Designing a minibinder against a DUF892 family protein

Our target is a DUF892 family protein from Flavobacterium, and the sequence we use may be just one domain of it.

The target sequence: MKIKTSTLEKTPNQKVPENKIALSLTEVTERFDEELKRRYWAENALLDLLPDLEKSATSYELVMAIKSHAIVTKHQIDRLLHVFDELEWHASGSRYEIMENLMDTARKSLEAKSGFKRDEAIVNSCKRIMQHEIAIYEKLLAYSRILEKDLAADYILKAIREEKTAHMVLSEIELKSIYSA

The site is a helical surface formed by two stretches of the target, from Tyr60 to His75 and from Arg161 to Ile173. Against it we set a minibinder of 94 residues, which meets the site with its second and fourth helices and the loop leading into the second.

The starting binder: MVRRMARRTAREVLRAIRRLPSPSSPYVIYYIRKFGRAFMREQARERPLSREEARELLWRVFRIVEEEGDLELDEDELEDDVEYFIRNYDRLIR

In silico complex, binder last:
């Protein structure tokens, strides 16, 4: 792959301007690959966690939201596989500590004895997971645009909107939980 | 009466999903279930819908929302939820 830093191959011994050095396309590609593998692992791990949260939730609205998000997560995993195919990369996962810690916190929410407090803990931990996922998908979106991977960018943008939707639904549940009869 | 309930329910669903960043099928169906249950519980104060009426209500809402929202919804996603809802009907509408 040819590096596109200021036509270095076309101008003899030219130096990149010193104040800011943009990441090379090779560096962006490597970061995209690493983060994409982390996202693929994380979505699969989340899909494994969601049934436990659903089983422990007591509010019907929360159960329904978790069920709906599990379907969305499956769609996101399928789209990530298509992104790997577009890039001609081997689909694989790479675990990472930040997501492991967020999911551990969600698992600990299952230990709450009061159903109301357990629902609150599930909602709070899921919202934190979704905020993290939005941040990572936004980073992936930026990389995909730099690399001019339009299909990947479209799929990643769709995932961002889905996570924002999920976060809004959980916020509605949080506000309405005190009026459950 | 199920036709009128379906229209009112669909109106609430369409209002809710208009605010979403992504009205994807799973979350539209979430709102169909949410509002469908809410109106069935309201109706149950006078006369509970039968399981057959409840099933009809949810499917009518689905078709109205799909058509008027210009959406492509996944029928299999609703069918799974309807079966869960009907299996637990007495608990969910009490």
């Amino acid at each position: 792959m040819k590096i596109k830093t200021s036509t270095l191959e076309k101008t003899p011994n030219q130096k990149v301007p010193e104040n800011k050095i943009a990441l090379s396309l090779t560096e962006v590609t490597e970061r995209f690959d690493e983060e994409l593998k982390r996202r693929y692992w994380a979505e699969n791990a989340l899909l494994d966690l969601l049934p436990d949260l659903e089983k422990s939730a007591t509010s019907y609205e929360l159960v329904m939201a978790i069920k709906s998000h599990a379907i969305v997560t499956k769609h996101q995993i399928d789209r990530l596989l298509h992104v790997f195919d577009e890039l001609e990369w081997h689909a694989s996962g790479s675990r990472y500590e930040i997501m492991e810690n967020l999911m551990d916190t969600a698992r600990k929410s299952l230990e709450a004895k009061s159903g109301f407090k357990r629902d609150e803990a599930i909602v709070n931990s899921c919202k934190r997971i979704m905020q993290h996922e939005i941040a990572i998908y936004e980073k992936l979106l930026a990389y995909s645009r730099i690399l001019e991977k339009d299909l990947a960018a479209d799929y990643i943008l769709k995932a961002i909107r889905e996570e924002k939707t999920a976060h809004m639904v959980l916020s509605e549940i949080e506000l309405k939980s005190i009026y459950s009869a | 009466m199920v036709r009128r309930m379906a229209r009112r329910t669909a109106r609430e669903v369409l209002r809710a999903i208009r605010r979403l960043p992504s009205p994807s099928s799973p979350y539209v169906i979430y709102y169909i279930r949410k509002f469908g249950r809410a109106f069935m519980r309201e109706q149950a104060r006078e006369r509970p819908l039968s399981r057959e009426e409840a099933r009809e209500l949810l499917w009518r809402v689905f078709r109205i929302v799909e058509e008027e929202g210009d959406l492509e919804l996944d029928e299999d996603e609703l069918e799974d939820d309807v079966e869960y809802f009907i299996r637990n009907y007495d608990r969910l509408i009490r």

Every structure here is modeled, so every effect on binding is a prediction and not a measurement. Each variant carries one or more swaps in the binder and is compared with the best design so far, which we call the reference.

1. We evaluate Tyr31Asp, which is predicted to hurt binding badly. In the binder's second helix, Tyr31 rests against the target's Val169 and hydrogen bonds to its Glu172. Aspartate keeps neither contact, and it puts a negative charge near that glutamate. The binder's Arg33 picks up the target's Tyr60, and its Arg37 forms a salt bridge with the target's Glu61, but these evidently do not compensate. We keep the tyrosine.

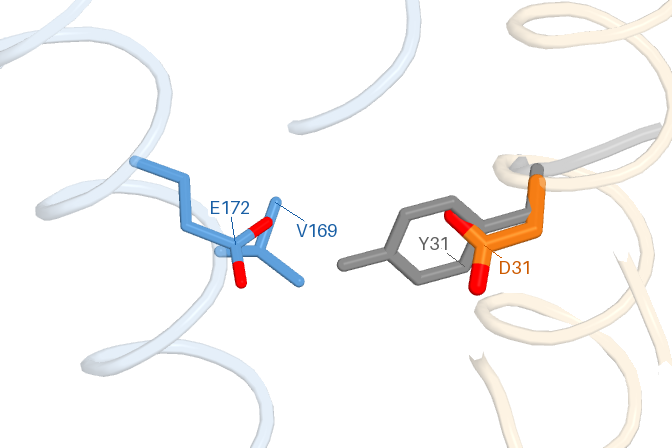
Tyr31Asp beside the target's Val169 and Glu172, with the old side chain in gray, the new one in orange and target residues in blue. Here and below, any dashes link polar atoms that lie close in one sampled model; a bond that most other predictions lack is treated as absent in the text.

2. With Tyr84His, the modeled binder holds the target about as firmly as before. Tyr84, in the fourth helix, lies against the target's Tyr60 and Lys67, while the smaller histidine makes no lasting contact. So this tyrosine appears to contribute much less than the previous one. The reference stays as it is.

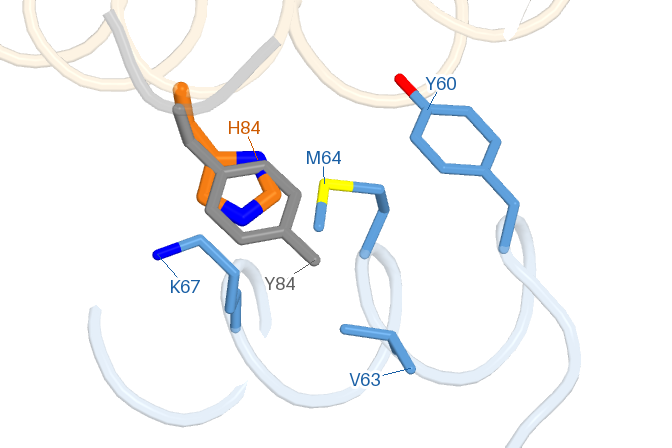
Tyr84His with the target's Tyr60, Val63, Met64 and Lys67.

3. Should Pro26His be adopted, we expect the target to be held far more weakly. Pro26, near the start of the second helix, fits against the target's Ser68, Ile71 and Val72, with a backbone hydrogen bond to Ser68. Histidine keeps that bond and the two hydrophobic neighbors, trading its other contact with Ser68 for the target's His75. So modest a change hardly explains the loss. Perhaps proline's compact, rigid ring shapes the helix start and suits this greasy patch better. Proline stays.

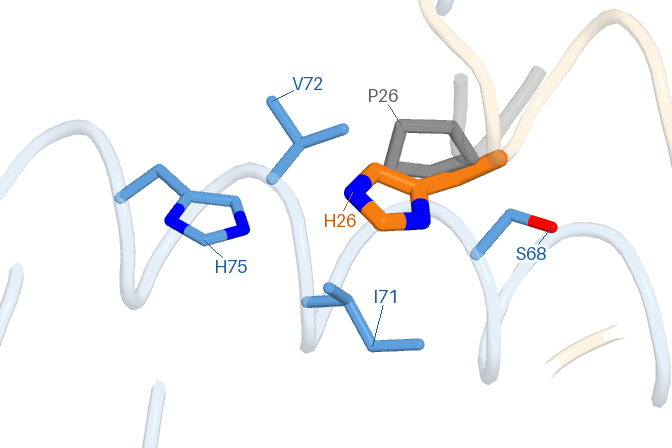
Pro26His with the target's Ser68, Ile71, Val72 and His75.

4. Next comes Leu20Arg + Tyr30Trp, and predicted affinity worsens sharply. In the loop, arginine keeps leucine's contact with the target's Thr165, adds Met168 and forms a salt bridge with Glu172. In the second helix, tryptophan keeps tyrosine's contacts with the target's Met64, Ala65 and Val169, reaches Ile173, and now meets Glu61 through a hydrogen bond to its backbone. These richer contacts do not account for the result. Crowding by the larger ring is possible, but we cannot assign blame to either swap, and we take neither.

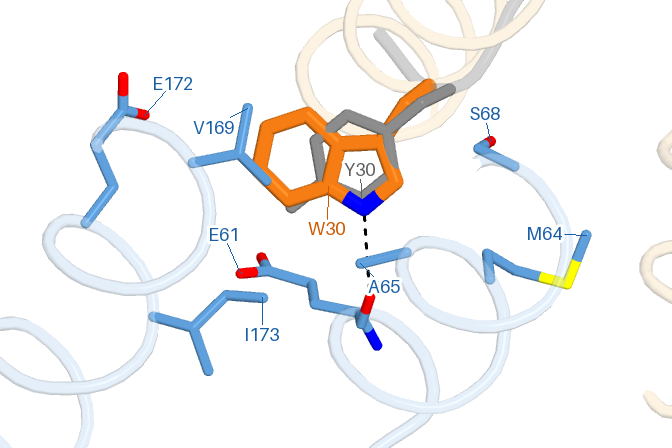
Tyr30Trp with the target's Glu61, Met64, Ala65, Ser68, Val169, Glu172 and Ile173.

5. Pro23Ala + Glu77Gln, placed in the reference, shifts predicted binding favorably. Loop position 23 has no persistent contact with the target either way. In the fourth helix, glutamine keeps glutamate's contact with the target's Ile71 and adds a hydrogen bond to its Ser68. Meanwhile the binder's Arg33 gains the target's Tyr60, and its Tyr84 loses the target's Lys67. A neutral amide may sit more comfortably beside isoleucine, or alanine may let the loop relax; this pair cannot tell us which. Both swaps enter the reference.

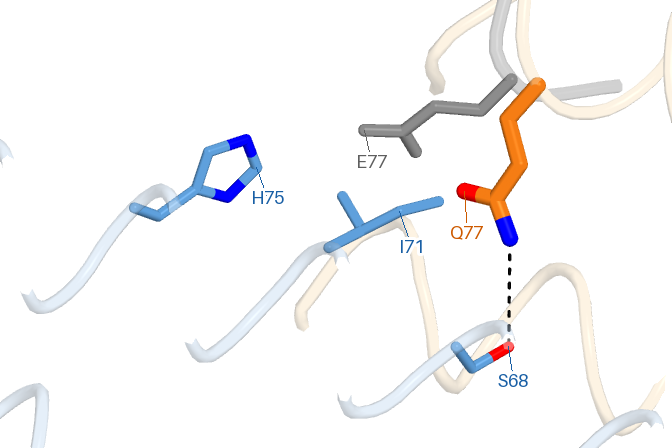
Glu77Gln with the target's Ser68, Ile71 and His75.

6. Relative to the new reference, Ser24Leu + Phe85Met probably binds far worse. Loop residue Ser24 only grazes the target's Val72, whereas leucine leans on its Glu162, a contact that the binder's Ser22 now loses. In the fourth helix, Phe85 lies against the target's Tyr60, and methionine gives that up. The binder's Arg33 also loses its hydrogen bonds to the target's Ser68 and Met64 backbone. A disturbed loop or a lost aromatic pairing could each be responsible. We leave both swaps behind.

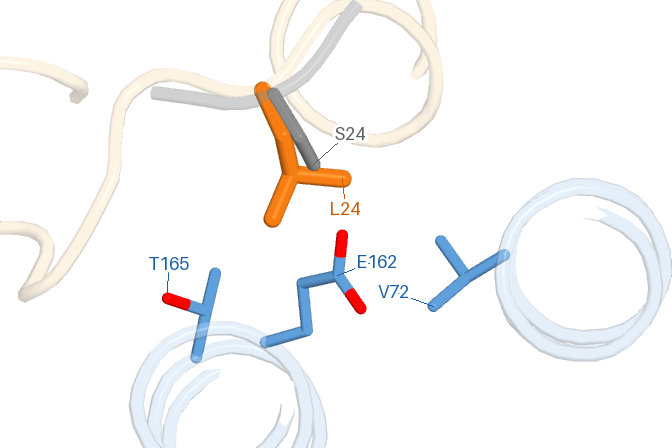
Ser24Leu with the target's Val72, Glu162 and Thr165.

7. We evaluate Pro26His in the updated reference, and it is again predicted to hurt binding badly. This time histidine keeps all of proline's contacts and both touches and hydrogen bonds to the target's His75, while the binder's Tyr84 regains the target's Lys67. Lost contacts cannot be the explanation, which strengthens our suspicion that proline's shape and rigidity matter. We keep it.

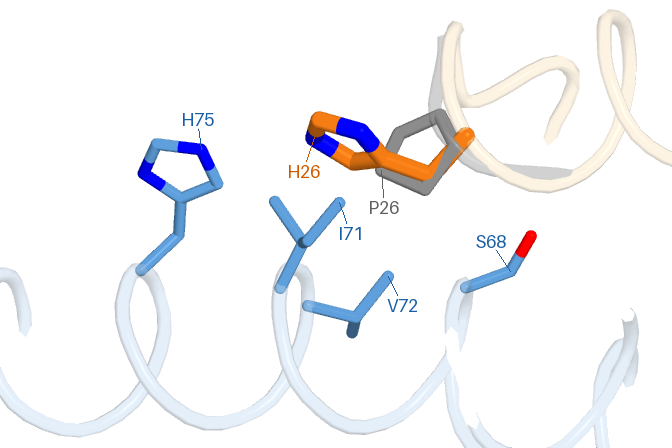
Pro26His with the target's Ser68, Ile71, Val72 and His75.

8. With Arg19Lys + Pro21Asp, the modeled binder holds the target less firmly. Position 19, in the first helix, just brushes the target's Met168 with either side chain. In the loop, Pro21 nestles among the target's Arg161, Lys164, Thr165 and Met168, and aspartate retains only Arg161, with no salt bridge despite the positive charges nearby. The binder's Ser22 loses the target's Glu162 and its backbone hydrogen bond to Thr165. The binder's Leu20 and Tyr84 do gain the target's Met168 and Lys67, respectively. A loosened loop is a plausible cause, though the swaps are not separated, and neither is kept.

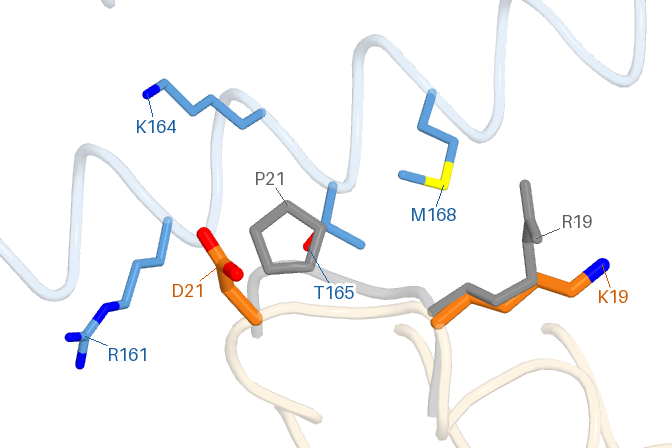
Arg19Lys + Pro21Asp with the target's Arg161, Lys164, Thr165 and Met168.

9. Should Arg33Met be adopted, we expect the target to be held more tightly. Arg33, in the second helix, touches the target's Tyr60 and Met64 and hydrogen bonds to Ser68 and the Met64 backbone. Methionine keeps only Tyr60, but the fourth helix makes new contacts: the binder's Asp81 meets the target's Met64, and its Tyr84 meets the target's Val63. We can infer that a nonpolar side chain suits this largely hydrophobic patch, where arginine's hydrogen bonds may not repay the cost of shielding its charge from water. Met33 joins the reference.

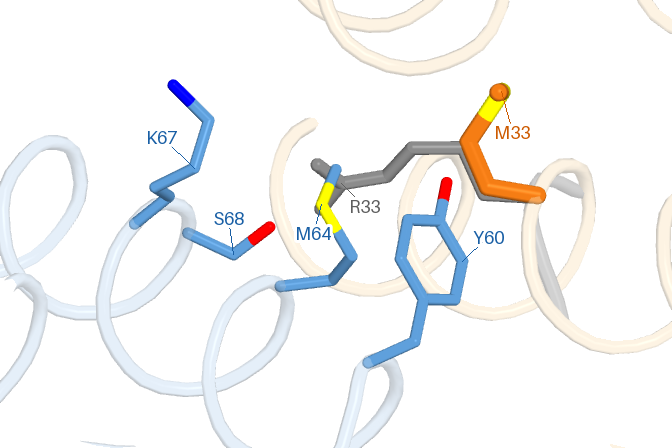
Arg33Met with the target's Tyr60, Met64, Lys67 and Ser68.

10. Now we try Gln77Asn + Leu92Val, and predicted affinity is about maintained. Both swaps shorten side chains in the fourth helix. Asparagine still touches the target's Ile71 but drops the hydrogen bond to Ser68, and valine, like leucine, meets the target's Tyr60. The binder's Met33 loses Tyr60. Together these trims seem tolerable, but they offer no gain and we do not adopt them.

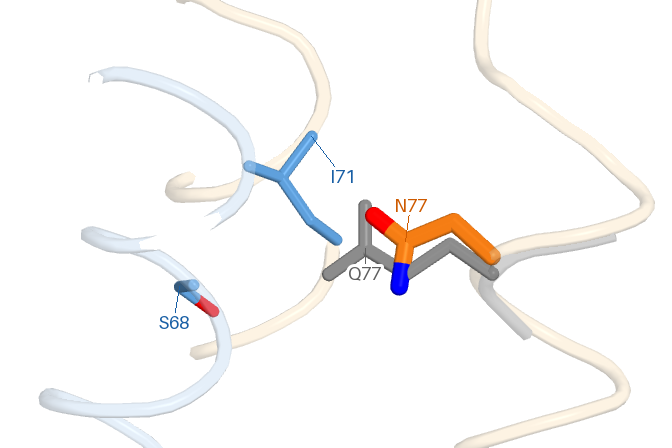
Gln77Asn with the target's Ser68 and Ile71.

11. Arg37Asp, placed in the reference, leaves predicted binding about where it was. Both residues touch the target's Tyr60 from the second helix, and the binder's Met33 shifts from that tyrosine to the target's Met64. Since reversing the charge matters so little, position 37 probably supplies no important electrostatic attraction. Arginine remains.

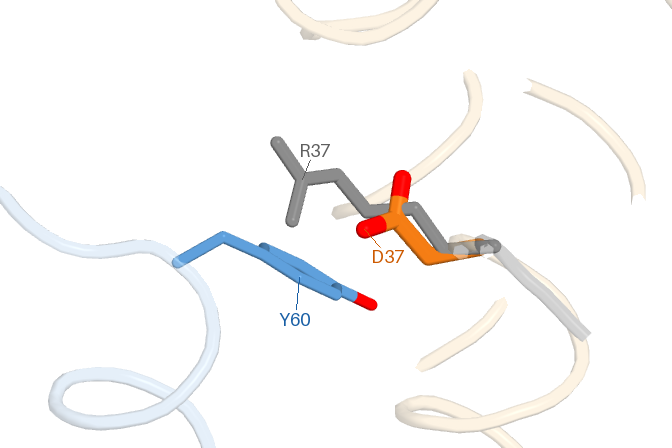
Arg37Asp with the target's Tyr60.

12. Relative to the reference, Phe39His + Asp81Phe probably binds about the same. Position 39, in the second helix, does not engage the target with either residue. In the fourth helix, phenylalanine extends aspartate's contact with the target's Met64 to Lys67 and Ile71. The binder's Tyr84 also gains Lys67, while its Gln77 loses the bond to the target's Ser68. The broader coverage brings no net benefit, although the swap at 39 could be masking one. Neither goes forward.

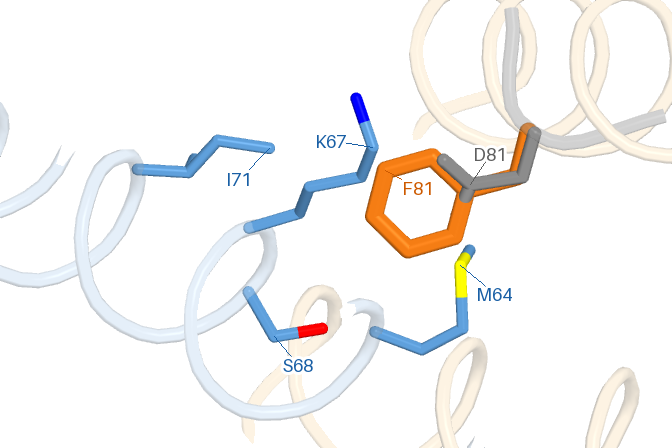
Asp81Phe with the target's Met64, Lys67, Ser68 and Ile71.

13. We evaluate Gln77Glu, which is predicted neither to help nor to hurt appreciably. This restores the starting residue, keeping the target's Ile71 and losing the hydrogen bond to Ser68. With Met33 present, then, neither that bond nor a neutral charge seems important. Pro23Ala may have driven the gain in variant 5, but the background has changed since, so the credit stays unsettled. We keep glutamine.

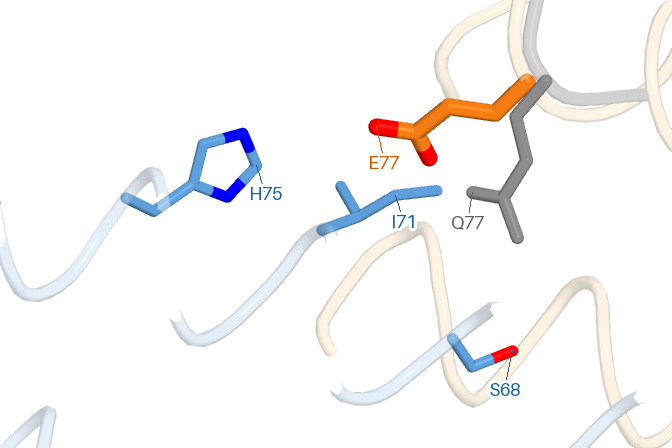
Gln77Glu with the target's Ser68, Ile71 and His75.

14. With Tyr27His, the modeled binder holds the target about as firmly. Tyr27, in the second helix, spans both stretches of the target, touching Ser68, His69, Val72, Thr165, Ala166 and Val169 and hydrogen bonding to His69. Histidine meets only the target's Glu162, Thr165 and Ala166, and the binder's Gln77 loses its bond to the target's Ser68. The contacts do not explain why so much can go at so little cost. The reference is unchanged.

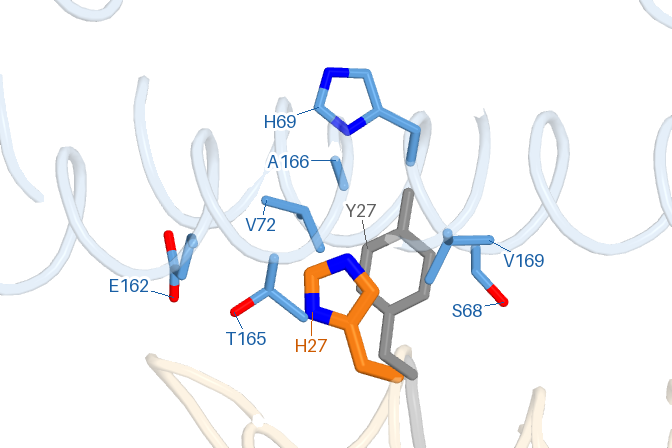
Tyr27His with the target's Ser68, His69, Val72, Glu162, Thr165, Ala166 and Val169.

15. Should Tyr27Thr be adopted, we expect the target to be held about equally tightly. Threonine gives up the ring's broad contacts and merely skims the target's Ser68 and Thr165. The binder's Leu20 and Pro26 gain the target's Met168 and His75, respectively, while its Pro21 loses Lys164 and its Gln77 loses the Ser68 bond. Neighbors may partly compensate, but both replacements suggest that Tyr27 is less essential than it looks. With nothing gained, we retain it.

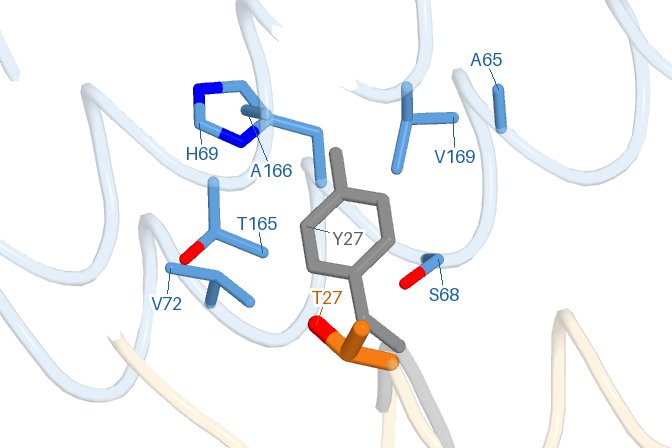
Tyr27Thr with the target's Ala65, Ser68, His69, Val72, Thr165, Ala166 and Val169.

16. We turn to Pro21Val, and predicted affinity is roughly maintained. Valine keeps the target's Arg161 and Lys164 but lets go of Thr165 and Met168. The binder's Ser22 loses the target's Glu162, yet keeps the backbone hydrogen bond to Thr165 that disappeared in variant 8. Perhaps a compact nonpolar residue is enough to seat this loop. Proline stays in the reference.

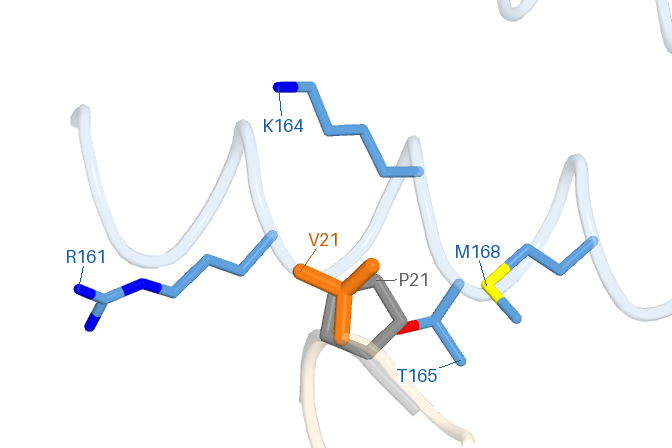
Pro21Val with the target's Arg161, Lys164, Thr165 and Met168.

Our best design is therefore variant 9, carrying Pro23Ala + Arg33Met + Glu77Gln. It is predicted to bind far better than the starting design, and its interface is modeled with confidence.

The final binder: MVRRMARRTAREVLRAIRRLPSASSPYVIYYIMKFGRAFMREQARERPLSREEARELLWRVFRIVEEEGDLELDEDQLEDDVEYFIRNYDRLIR

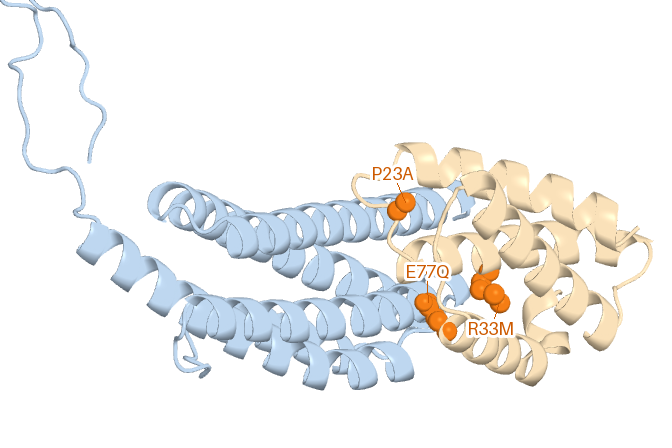
The final complex, with the target in pale blue, the binder in pale orange and the side chains that differ from the start as orange spheres.

So what does this target want from a binder? The predictions favor a second helix with compact, rigid proline at 26 against the target's Ser68, Ile71 and Val72, tyrosine at 31 to cover Val169 and bond to Glu172, and nonpolar methionine at 33 beside Tyr60. The binder's Lys34 keeps a salt bridge to the target's Glu172, though we never test its worth. In the loop, the models favor proline or valine at 21, with Ser22 bonded through its backbone to the target's Thr165. Ala23 is worth keeping, as are Leu20, Ser24, Tyr30 and Phe85, although the evidence for each comes only from paired swaps.

Binder positions 27, 37, 77 and 84 appear tolerant of the replacements tried, as do 39, 81 and 92 within their pairs. The predictions argue most clearly against histidine at 26 and aspartate at 31, and more tentatively against aspartate at 21 or bulkier residues at 20, 24 and 30. Throughout, they favor side chains that suit their patch of the target over those that simply add contacts.